A minibinder against a winged helix DNA-binding protein from Bacillota

The binder covered a broad, mostly helical surface of its target, a winged helix DNA-binding protein from Bacillota. Aromatic and aliphatic side chains formed several nonpolar patches there, interspersed with charged and polar residues.

The target sequence was: MEYLEIQEKLLSLLPAWNYQISKPFKQLLDEGVSLEMYYCLKTLEWAGGSATMSQIAVWTKVPKHQMTKMVNKLVEQELVERFDDPADRRIVKIKLTEKANKYTEHFLSHNAACFLPLLEQMSEQDLEDFGHSLDELIRIFRSLPSSKACVEAGKAAELDDMEENK

The starting minibinder, 64 residues long, was: DDDFSFPGGEDGEELPPVLQLSFASLREFENAPDDDDSLETMIASFLFFLSMIIFFSLLRRLRQ

Folding the sequences together gives this model.
């Protein structure tokens, strides 16, 4: 299969993907927890349920003032709690609440509902083919060194690594 | 025995750099104008969504 043929398939897919997947998903998130907020919750879950503000900011590469705004929203929605480190009260720590644990556990159910109208239009065979196609895309992209967005991030990290690896 | 938990996969259980989502990319996706149907925006959105799917797939494996 020639590269041009693959390029044409991608260009043909993009409007359908944008209209059927990306926009509905984005609209659902606007009514609930933002992607940034959800990613922060998953980062905390991955870190064992709690972390310092500095750890999260370093890990996510988000400036501290933006992290503070996001955490304020998460606290307001009762998804995280702030608390002082007993050993050093200047250290602000954040932990997941039980509400957040249930929320992240059921995230797929709540947000995947935006895809139900699409999936219900598919025949059983199309559903099998779509699921298999997603599995293959995940496998292929997982094996690549970078995507375009990741290439920009990897280029910046490579420069830092060159400075560190002297 | 100090089994320090990594936020990572098999290579020390950290996400490979190529699979890492960044808050910048999440913010760019969420903040893109709804009426921006340019090719560049559609490509970025598609690649971002694939990266997000891969990220969640890896997190599911790590929840073990």
């Amino acid at each position: 299969m020639e590269y041009l043929e693959i390029q044409e398939k991608l260009l043909s897919l993009l409007p359908a993907w944008n209209y059927q997947i990306s926009k509905p998903f984005k609209q659902l998130l606007d009514e609930g927890v933002s992607l940034e907020m959800y990613y922060c919750l998953k980062t905390l879950e991955w870190a064992g349920g709690s972390a310092t503000m500095s750890q999260i900011a370093v890990w996510t590469k988000v400036p501290k003032h933006q992290m503070t705004k996001m955490v304020n929203k998460l606290v307001e929605q009762e998804l995280v709690e702030r608390f002082d480190d007993p050993a050093d009260r200047r250290i602000v720590k954040i932990k997941l609440t039980e509400k957040a644990n249930k929320y992240t556990e059921h995230f797929l159910s709540h947000n995947a509902a935006c895809f139900l109208p699409l999936l219900e239009q598919m025949s059983e065979q199309d559903l099998e083919d779509f699921g298999h196609s997603l599995d293959e895309l995940i496998r292929i992209f997982r094996s690549l060194p970078s995507s375009k967005a990741c290439v920009e991030a990897g280029k910046a990290a490579e420069l830092d690594d060159m400075e560190e690896n002297k | 025995d100090d089994d320090f938990s990594f936020p990572g996969g098999e290579d020390g259980e950290e996400l490979p750099p190529v699979l890492q989502l960044s808050f910048a990319s999440l913010r760019e996706f969420e903040n893109a104008p709804d009426d921006d149907d340019s090719l560049e925006t559609m490509i970025a959105s598609f690649l971002f969504f694939l990266s997000m799917i891969i990220f969640f797939s890896l997190l599911r494996r790590l929840r073990q």

The binder's first helix lay against target Leu35, Glu36 and Tyr39. Its second ran from target Leu14 and Trp17, past Phe25 and Phe141, to Lys42 and Trp46, while its N-terminal loop reached target Trp59. All structures and binding outcomes here were predicted by computer, not measured. Each variant was made from the working design, the best found up to that point, and compared with it.

P16R, in the first helix, raised predicted affinity greatly. The proline had made no steady contact, and the arginine only grazed target Trp59. Elsewhere, binder Phe4 settled against target Ser54 and Gln55, and binder Asp3 gained a backbone hydrogen bond with that glutamine. Removing a proline may have let the helix and the preceding loop sit better. This variant became the working design.

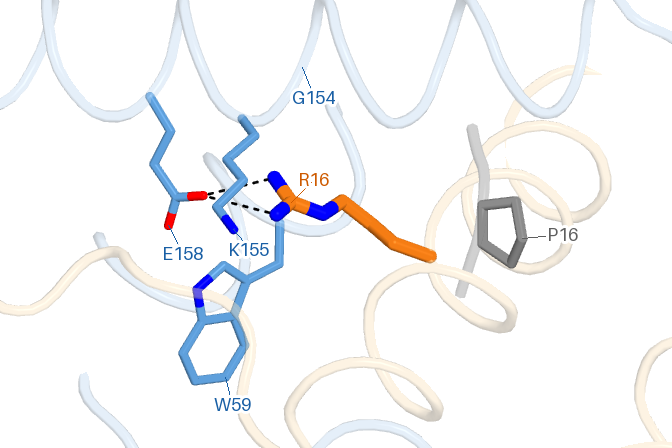
P16R near target Trp59, with the old binder laid onto the new pose, the old side chain gray, the new one orange and target residues blue. Each close-up shows one of several predicted models, with close polar atoms joined by dashes; some don't hold up in repeat predictions, and the text doesn't count them.

With S57R, in the second helix, predicted affinity held level. The serine had brushed target Ile138, whereas the arginine rested on it and formed a salt bridge with target Asp135. The cost of ordering a long, well-solvated side chain may have offset these contacts, and the serine stayed.

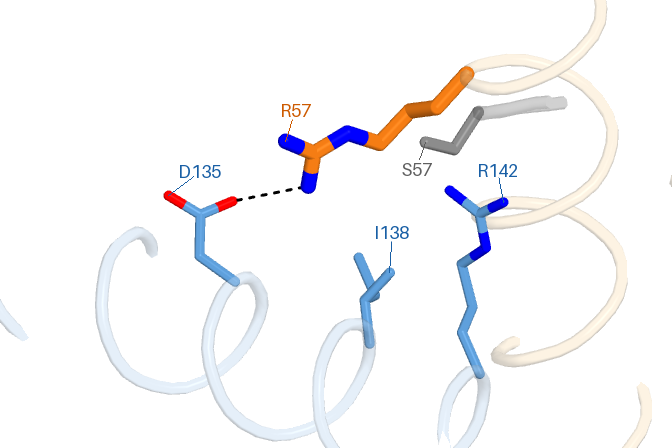
S57R with target Asp135, Ile138 and Arg142.

D2G/F4L, in the N-terminal loop, left predicted affinity about the same and was not kept. Binder position 2 had no lasting partner with either residue. Leucine at position 4 lost target Val58 but retained Ser54, Gln55 and the backbone hydrogen bond with Trp59.

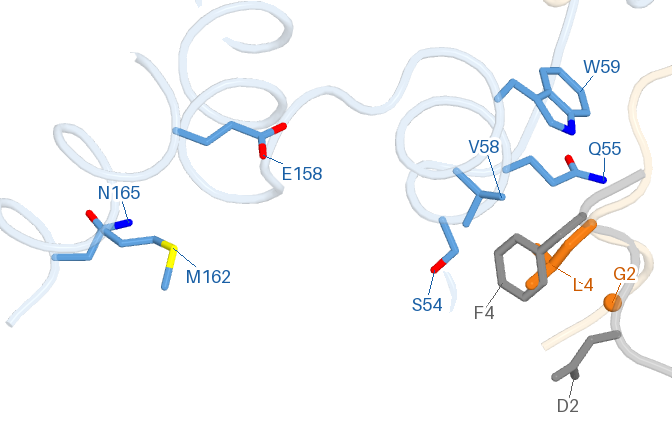
D2G/F4L with target Ser54, Gln55, Val58 and Trp59.

Predicted affinity fell sharply with L50E, in the second helix. The leucine had lain against target Leu137 and Phe141, and the variant could not be placed reliably on the target. A carboxylate was probably too costly to strip of water on this nonpolar patch.

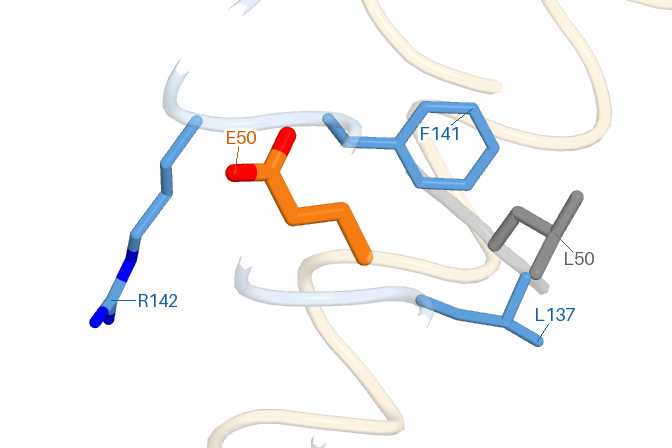
L50E with target Leu137, Phe141 and Arg142.

F4L alone made no appreciable difference to modelled affinity. Like the phenylalanine, the leucine touched target Ser54, Gln55 and Val58 and kept the backbone bond with Trp59. The site apparently did not require an aromatic ring, though the working design retained it.

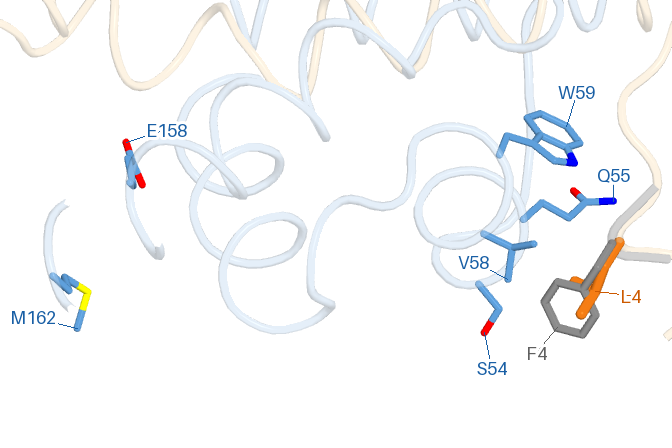
F4L with target Ser54, Gln55, Val58 and Trp59.

L15M/L59E increased predicted affinity and was carried forward. In the first helix, methionine took over the leucine's contact with target Trp46. In the second, glutamate also stayed against Trp46 and added a salt bridge with target Lys42. Binder Phe6, Arg16 and Leu19 gained contacts with target Ala47, Trp59 and Trp46, respectively. The new charge pair was a plausible contributor, but neither mutation was tested alone.

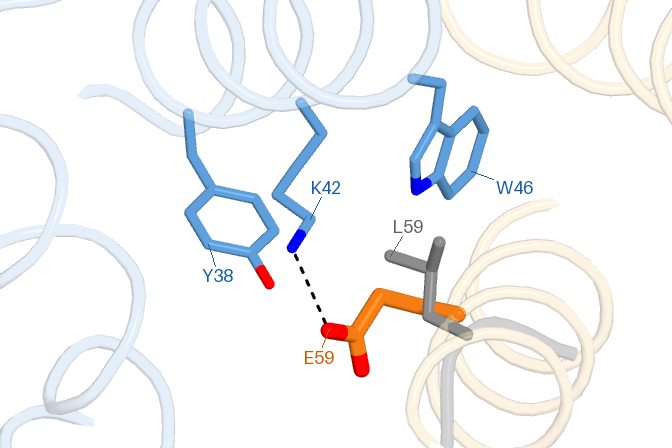
L59E with target Tyr38, Lys42 and Trp46.

A large fall in predicted affinity followed F4E/F6A/F56R. Glutamate at position 4 lost its hold on the target stretch from Ser54 to Trp59. Binder Phe6 had touched target Thr43, Trp46, Ala47 and Trp59, of which alanine reached only Trp46. In the second helix, Arg56 kept target Leu108, lost Tyr38 and brought a positive charge close to Lys42. Both poorer loop packing and repulsion could have contributed.

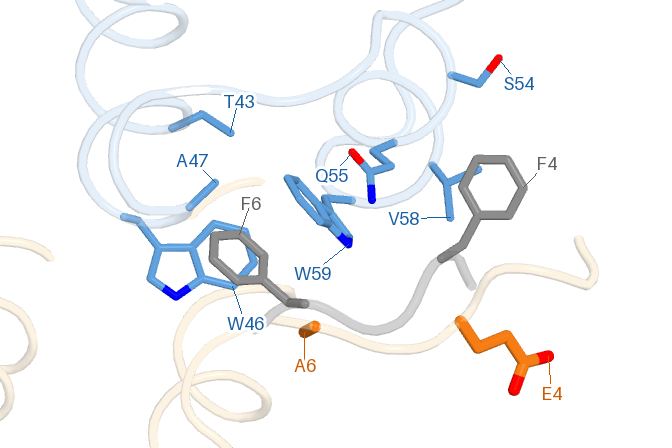
F4E/F6A with target Trp46, Ala47, Gln55 and Trp59.

F46V/R61Y, both in the second helix, lowered computed affinity. Valine still met target Leu14 and Trp17 but no longer reached Leu13, while the tyrosine, replacing an arginine without a steady partner, only skimmed target Arg142. Incomplete filling of the nonpolar patch seemed the likelier cause, although the two effects were not separated.

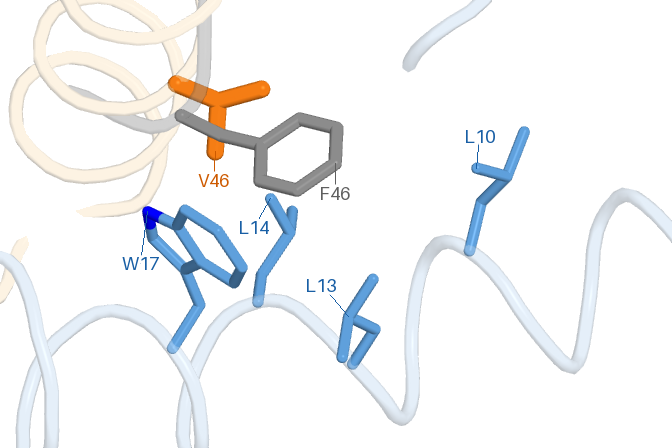
F46V with target Leu13, Leu14 and Trp17.

For M15H/F49S, predicted affinity dropped steeply, and no dependable bound arrangement emerged. Binder Met15 had leaned on target Trp46, and binder Phe49 had nestled among target Trp17, Ile21, Ser22 and Phe25. Both replacements were more polar, and serine was far smaller, so the loss of hydrophobic packing was a reasonable explanation.

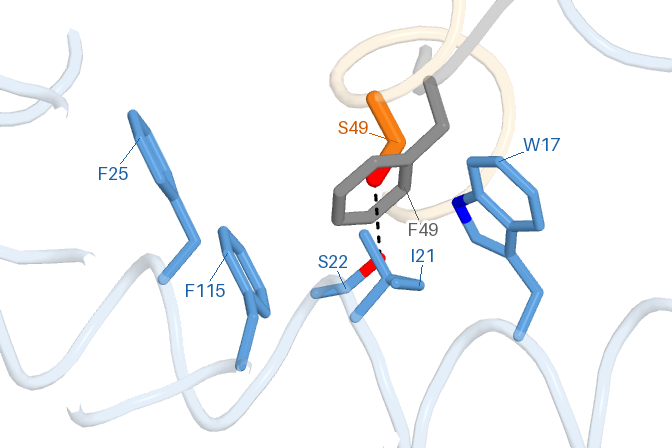
F49S with target Trp17, Ile21, Ser22 and Phe25.

L21I/L26Y/S57D reduced predicted affinity. In the first helix, position 21 lost target Cys150, and position 26 exchanged target Tyr39 for Leu29 while keeping Leu35 and Glu36. Binder Asp57 formed a salt bridge with target Arg142, but several contacts gained with L15M/L59E disappeared. Disturbed packing around the first helix may have outweighed the new ion pair.

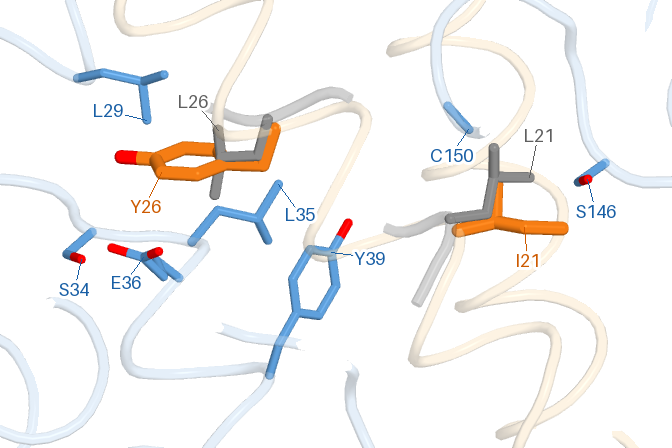
L21I/L26Y with target Leu29, Leu35, Glu36, Tyr39 and Cys150.

Modelled affinity also fell with D3Q/E13N/M52W. Gln3 in the binder's loop made a backbone hydrogen bond with target Gln55, and position 13 in the first helix remained unengaged. In the second helix, Trp52 kept the methionine's contacts with target Phe25 and Leu35 and added Leu108. These added contacts did not explain the decline.

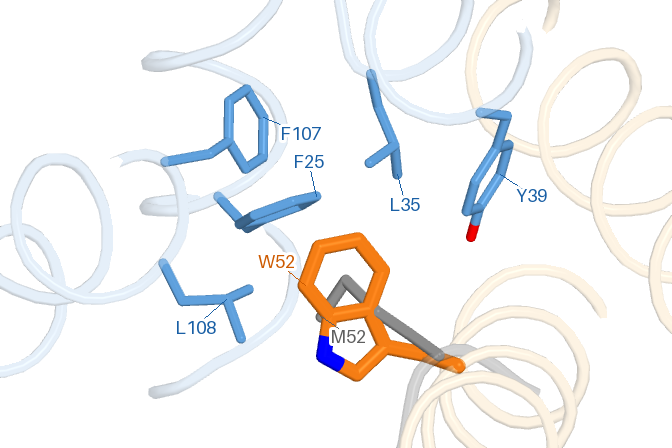
M52W with target Phe25, Leu35 and Leu108.

L21I/F46S cut predicted affinity severely and left the binder's placement uncertain. Binder Leu21 had touched target Cys150, and binder Phe46 had covered target Leu13, Leu14 and Trp17. A small hydroxyl side chain was presumably a poor substitute for that ring, though L21I had also appeared in an earlier unfavorable variant.

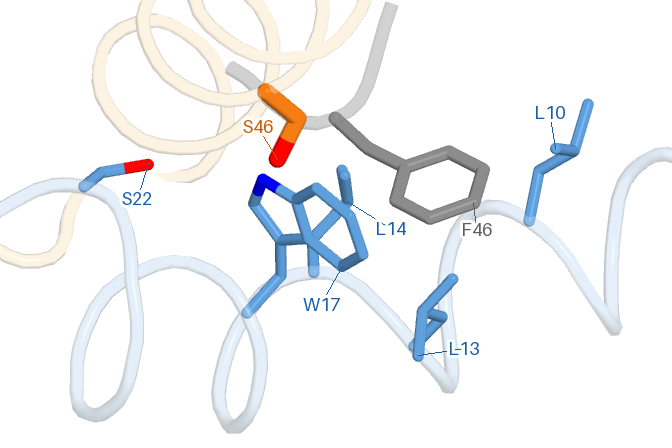
F46S with target Leu13, Leu14 and Trp17.

With S22I/F29W/L62R, predicted affinity rose, and all three mutations entered the working design. In the first helix, Ile22 offered target Tyr39 a more hydrophobic partner than serine. Binder Trp29 kept target Ser22 and Lys26, traded Phe25 and Leu29 for Leu35, and gained a backbone hydrogen bond with Lys26. Near the end of the second helix, Arg62 preserved the contact with target Trp46 and hydrogen-bonded to its backbone. Any of these changes could have helped.

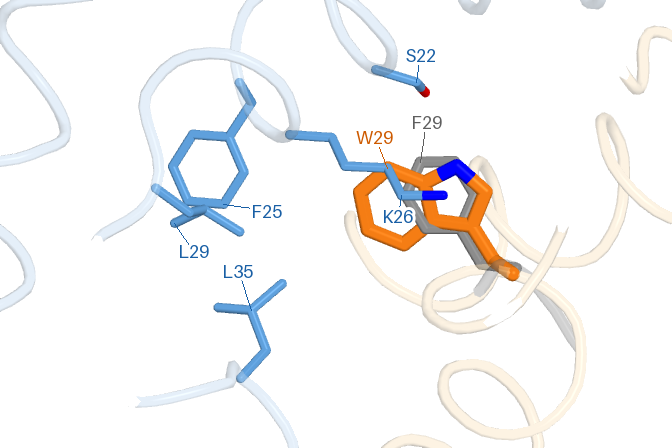
F29W with target Ser22, Phe25, Lys26, Leu29 and Leu35.

F23H/R63Q brought predicted affinity down. In the first helix, histidine kept target Glu36, Tyr39, Thr60 and Val62 but lost Cys40. Glutamine removed a positive charge near target Lys42, while neighboring binder Arg62 lost its hydrogen bond. The smaller, more polar ring may have cost more than any relief of repulsion returned.

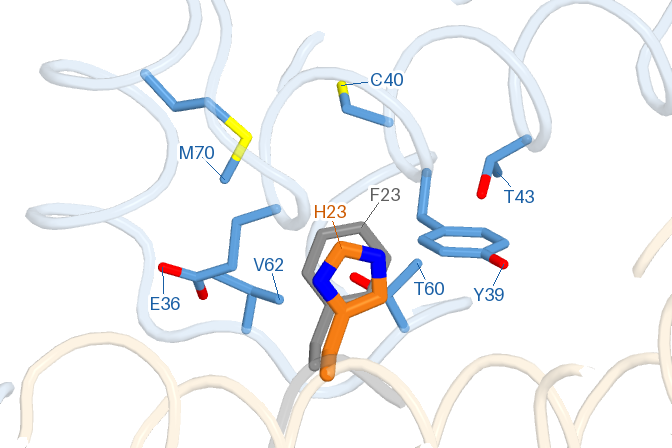
F23H with target Glu36, Tyr39, Cys40, Thr60 and Val62.

L26M caused a large drop in computed affinity. Methionine retained target Leu35 and Glu36 and even added Tyr39, so its own contacts did not account for the result. Nearby, however, binder Trp29 lost target Leu35, and binder Glu30 lost target Ser34 and approached the like charge of Glu36. The branched leucine may have held this part of the first helix in better register.

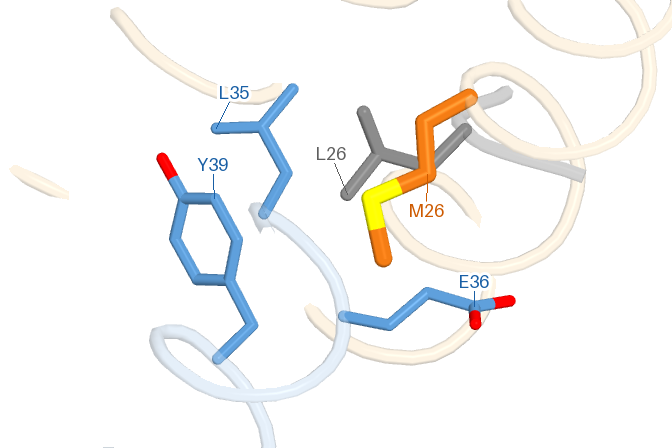
L26M with target Leu35, Glu36 and Tyr39.

Predicted affinity was essentially unchanged by R27W/R62H, which was not adopted. In the first helix, tryptophan replaced the arginine's glancing contacts with a firmer one to target Gln66. Binder His62 stayed on target Trp46 but lacked the hydrogen bond to its backbone. The effects may have been small or may have cancelled.

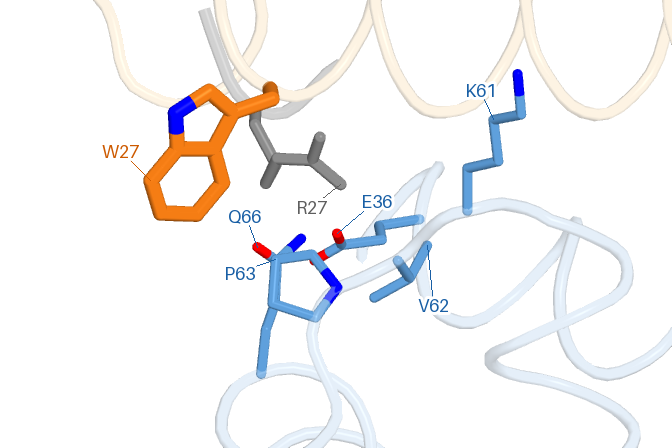
R27W with target Glu36, Lys61, Val62, Pro63 and Gln66.

P7W/F46K lowered predicted affinity greatly, and the complex could not be modelled with confidence. Pro7 in the binder's loop had rested on target Ala47 and Trp59 and made a backbone hydrogen bond with Trp46. Tryptophan may have distorted that loop, and lysine would have put a charge against nonpolar target Leu13, Leu14 and Trp17.

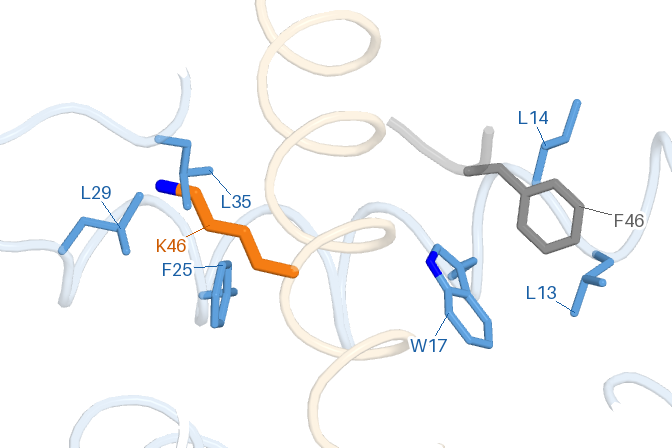
F46K, with the variant laid onto the earlier design's pose, beside target Leu13, Leu14 and Trp17.

The best design overall carried L15M/P16R/S22I/F29W/L59E/L62R. Its predicted affinity was far above that of the start, and its interface was confidently modelled. Its sequence was: DDDFSFPGGEDGEEMRPVLQLIFASLREWENAPDDDDSLETMIASFLFFLSMIIFFSLERRRRQ

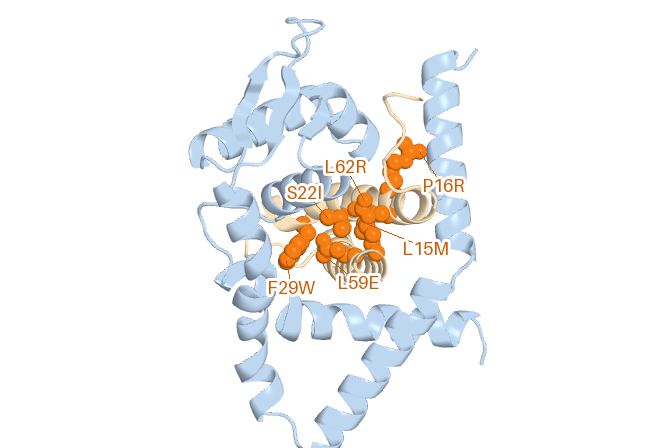
The final complex, with the target pale blue, the binder pale orange and side chains that differ from the start as orange spheres.

Taken together, the predictions favored large hydrophobic side chains along the binder's second helix: Phe46 against target Leu13, Leu14 and Trp17, Phe49 against target Trp17, Ile21 and Phe25, and Leu50 against target Phe141. In the first helix they favored Phe23 and specifically leucine at position 26, facing the target surface around Leu35, Glu36 and Tyr39, with arginine rather than proline at position 16. The binder's loop covered the region around target Trp46 and Trp59 with Phe6, Pro7 and either phenylalanine or leucine at position 4. Binder Met15 with Glu59, and Ile22 with Trp29 and Arg62, were favored as groups, combining nonpolar packing with a salt bridge to target Lys42 and hydrogen bonds to target Lys26 and Trp46.

The predictions argued against glutamate at binder position 50 and methionine at 26 and, on evidence from combined mutations, against small or polar residues at 46 and 49, stripping the loop of its hydrophobic side chains, and a positive charge at 56. Salt bridges from position 57 brought no evident benefit, and added contacts alone were an unreliable guide to predicted affinity.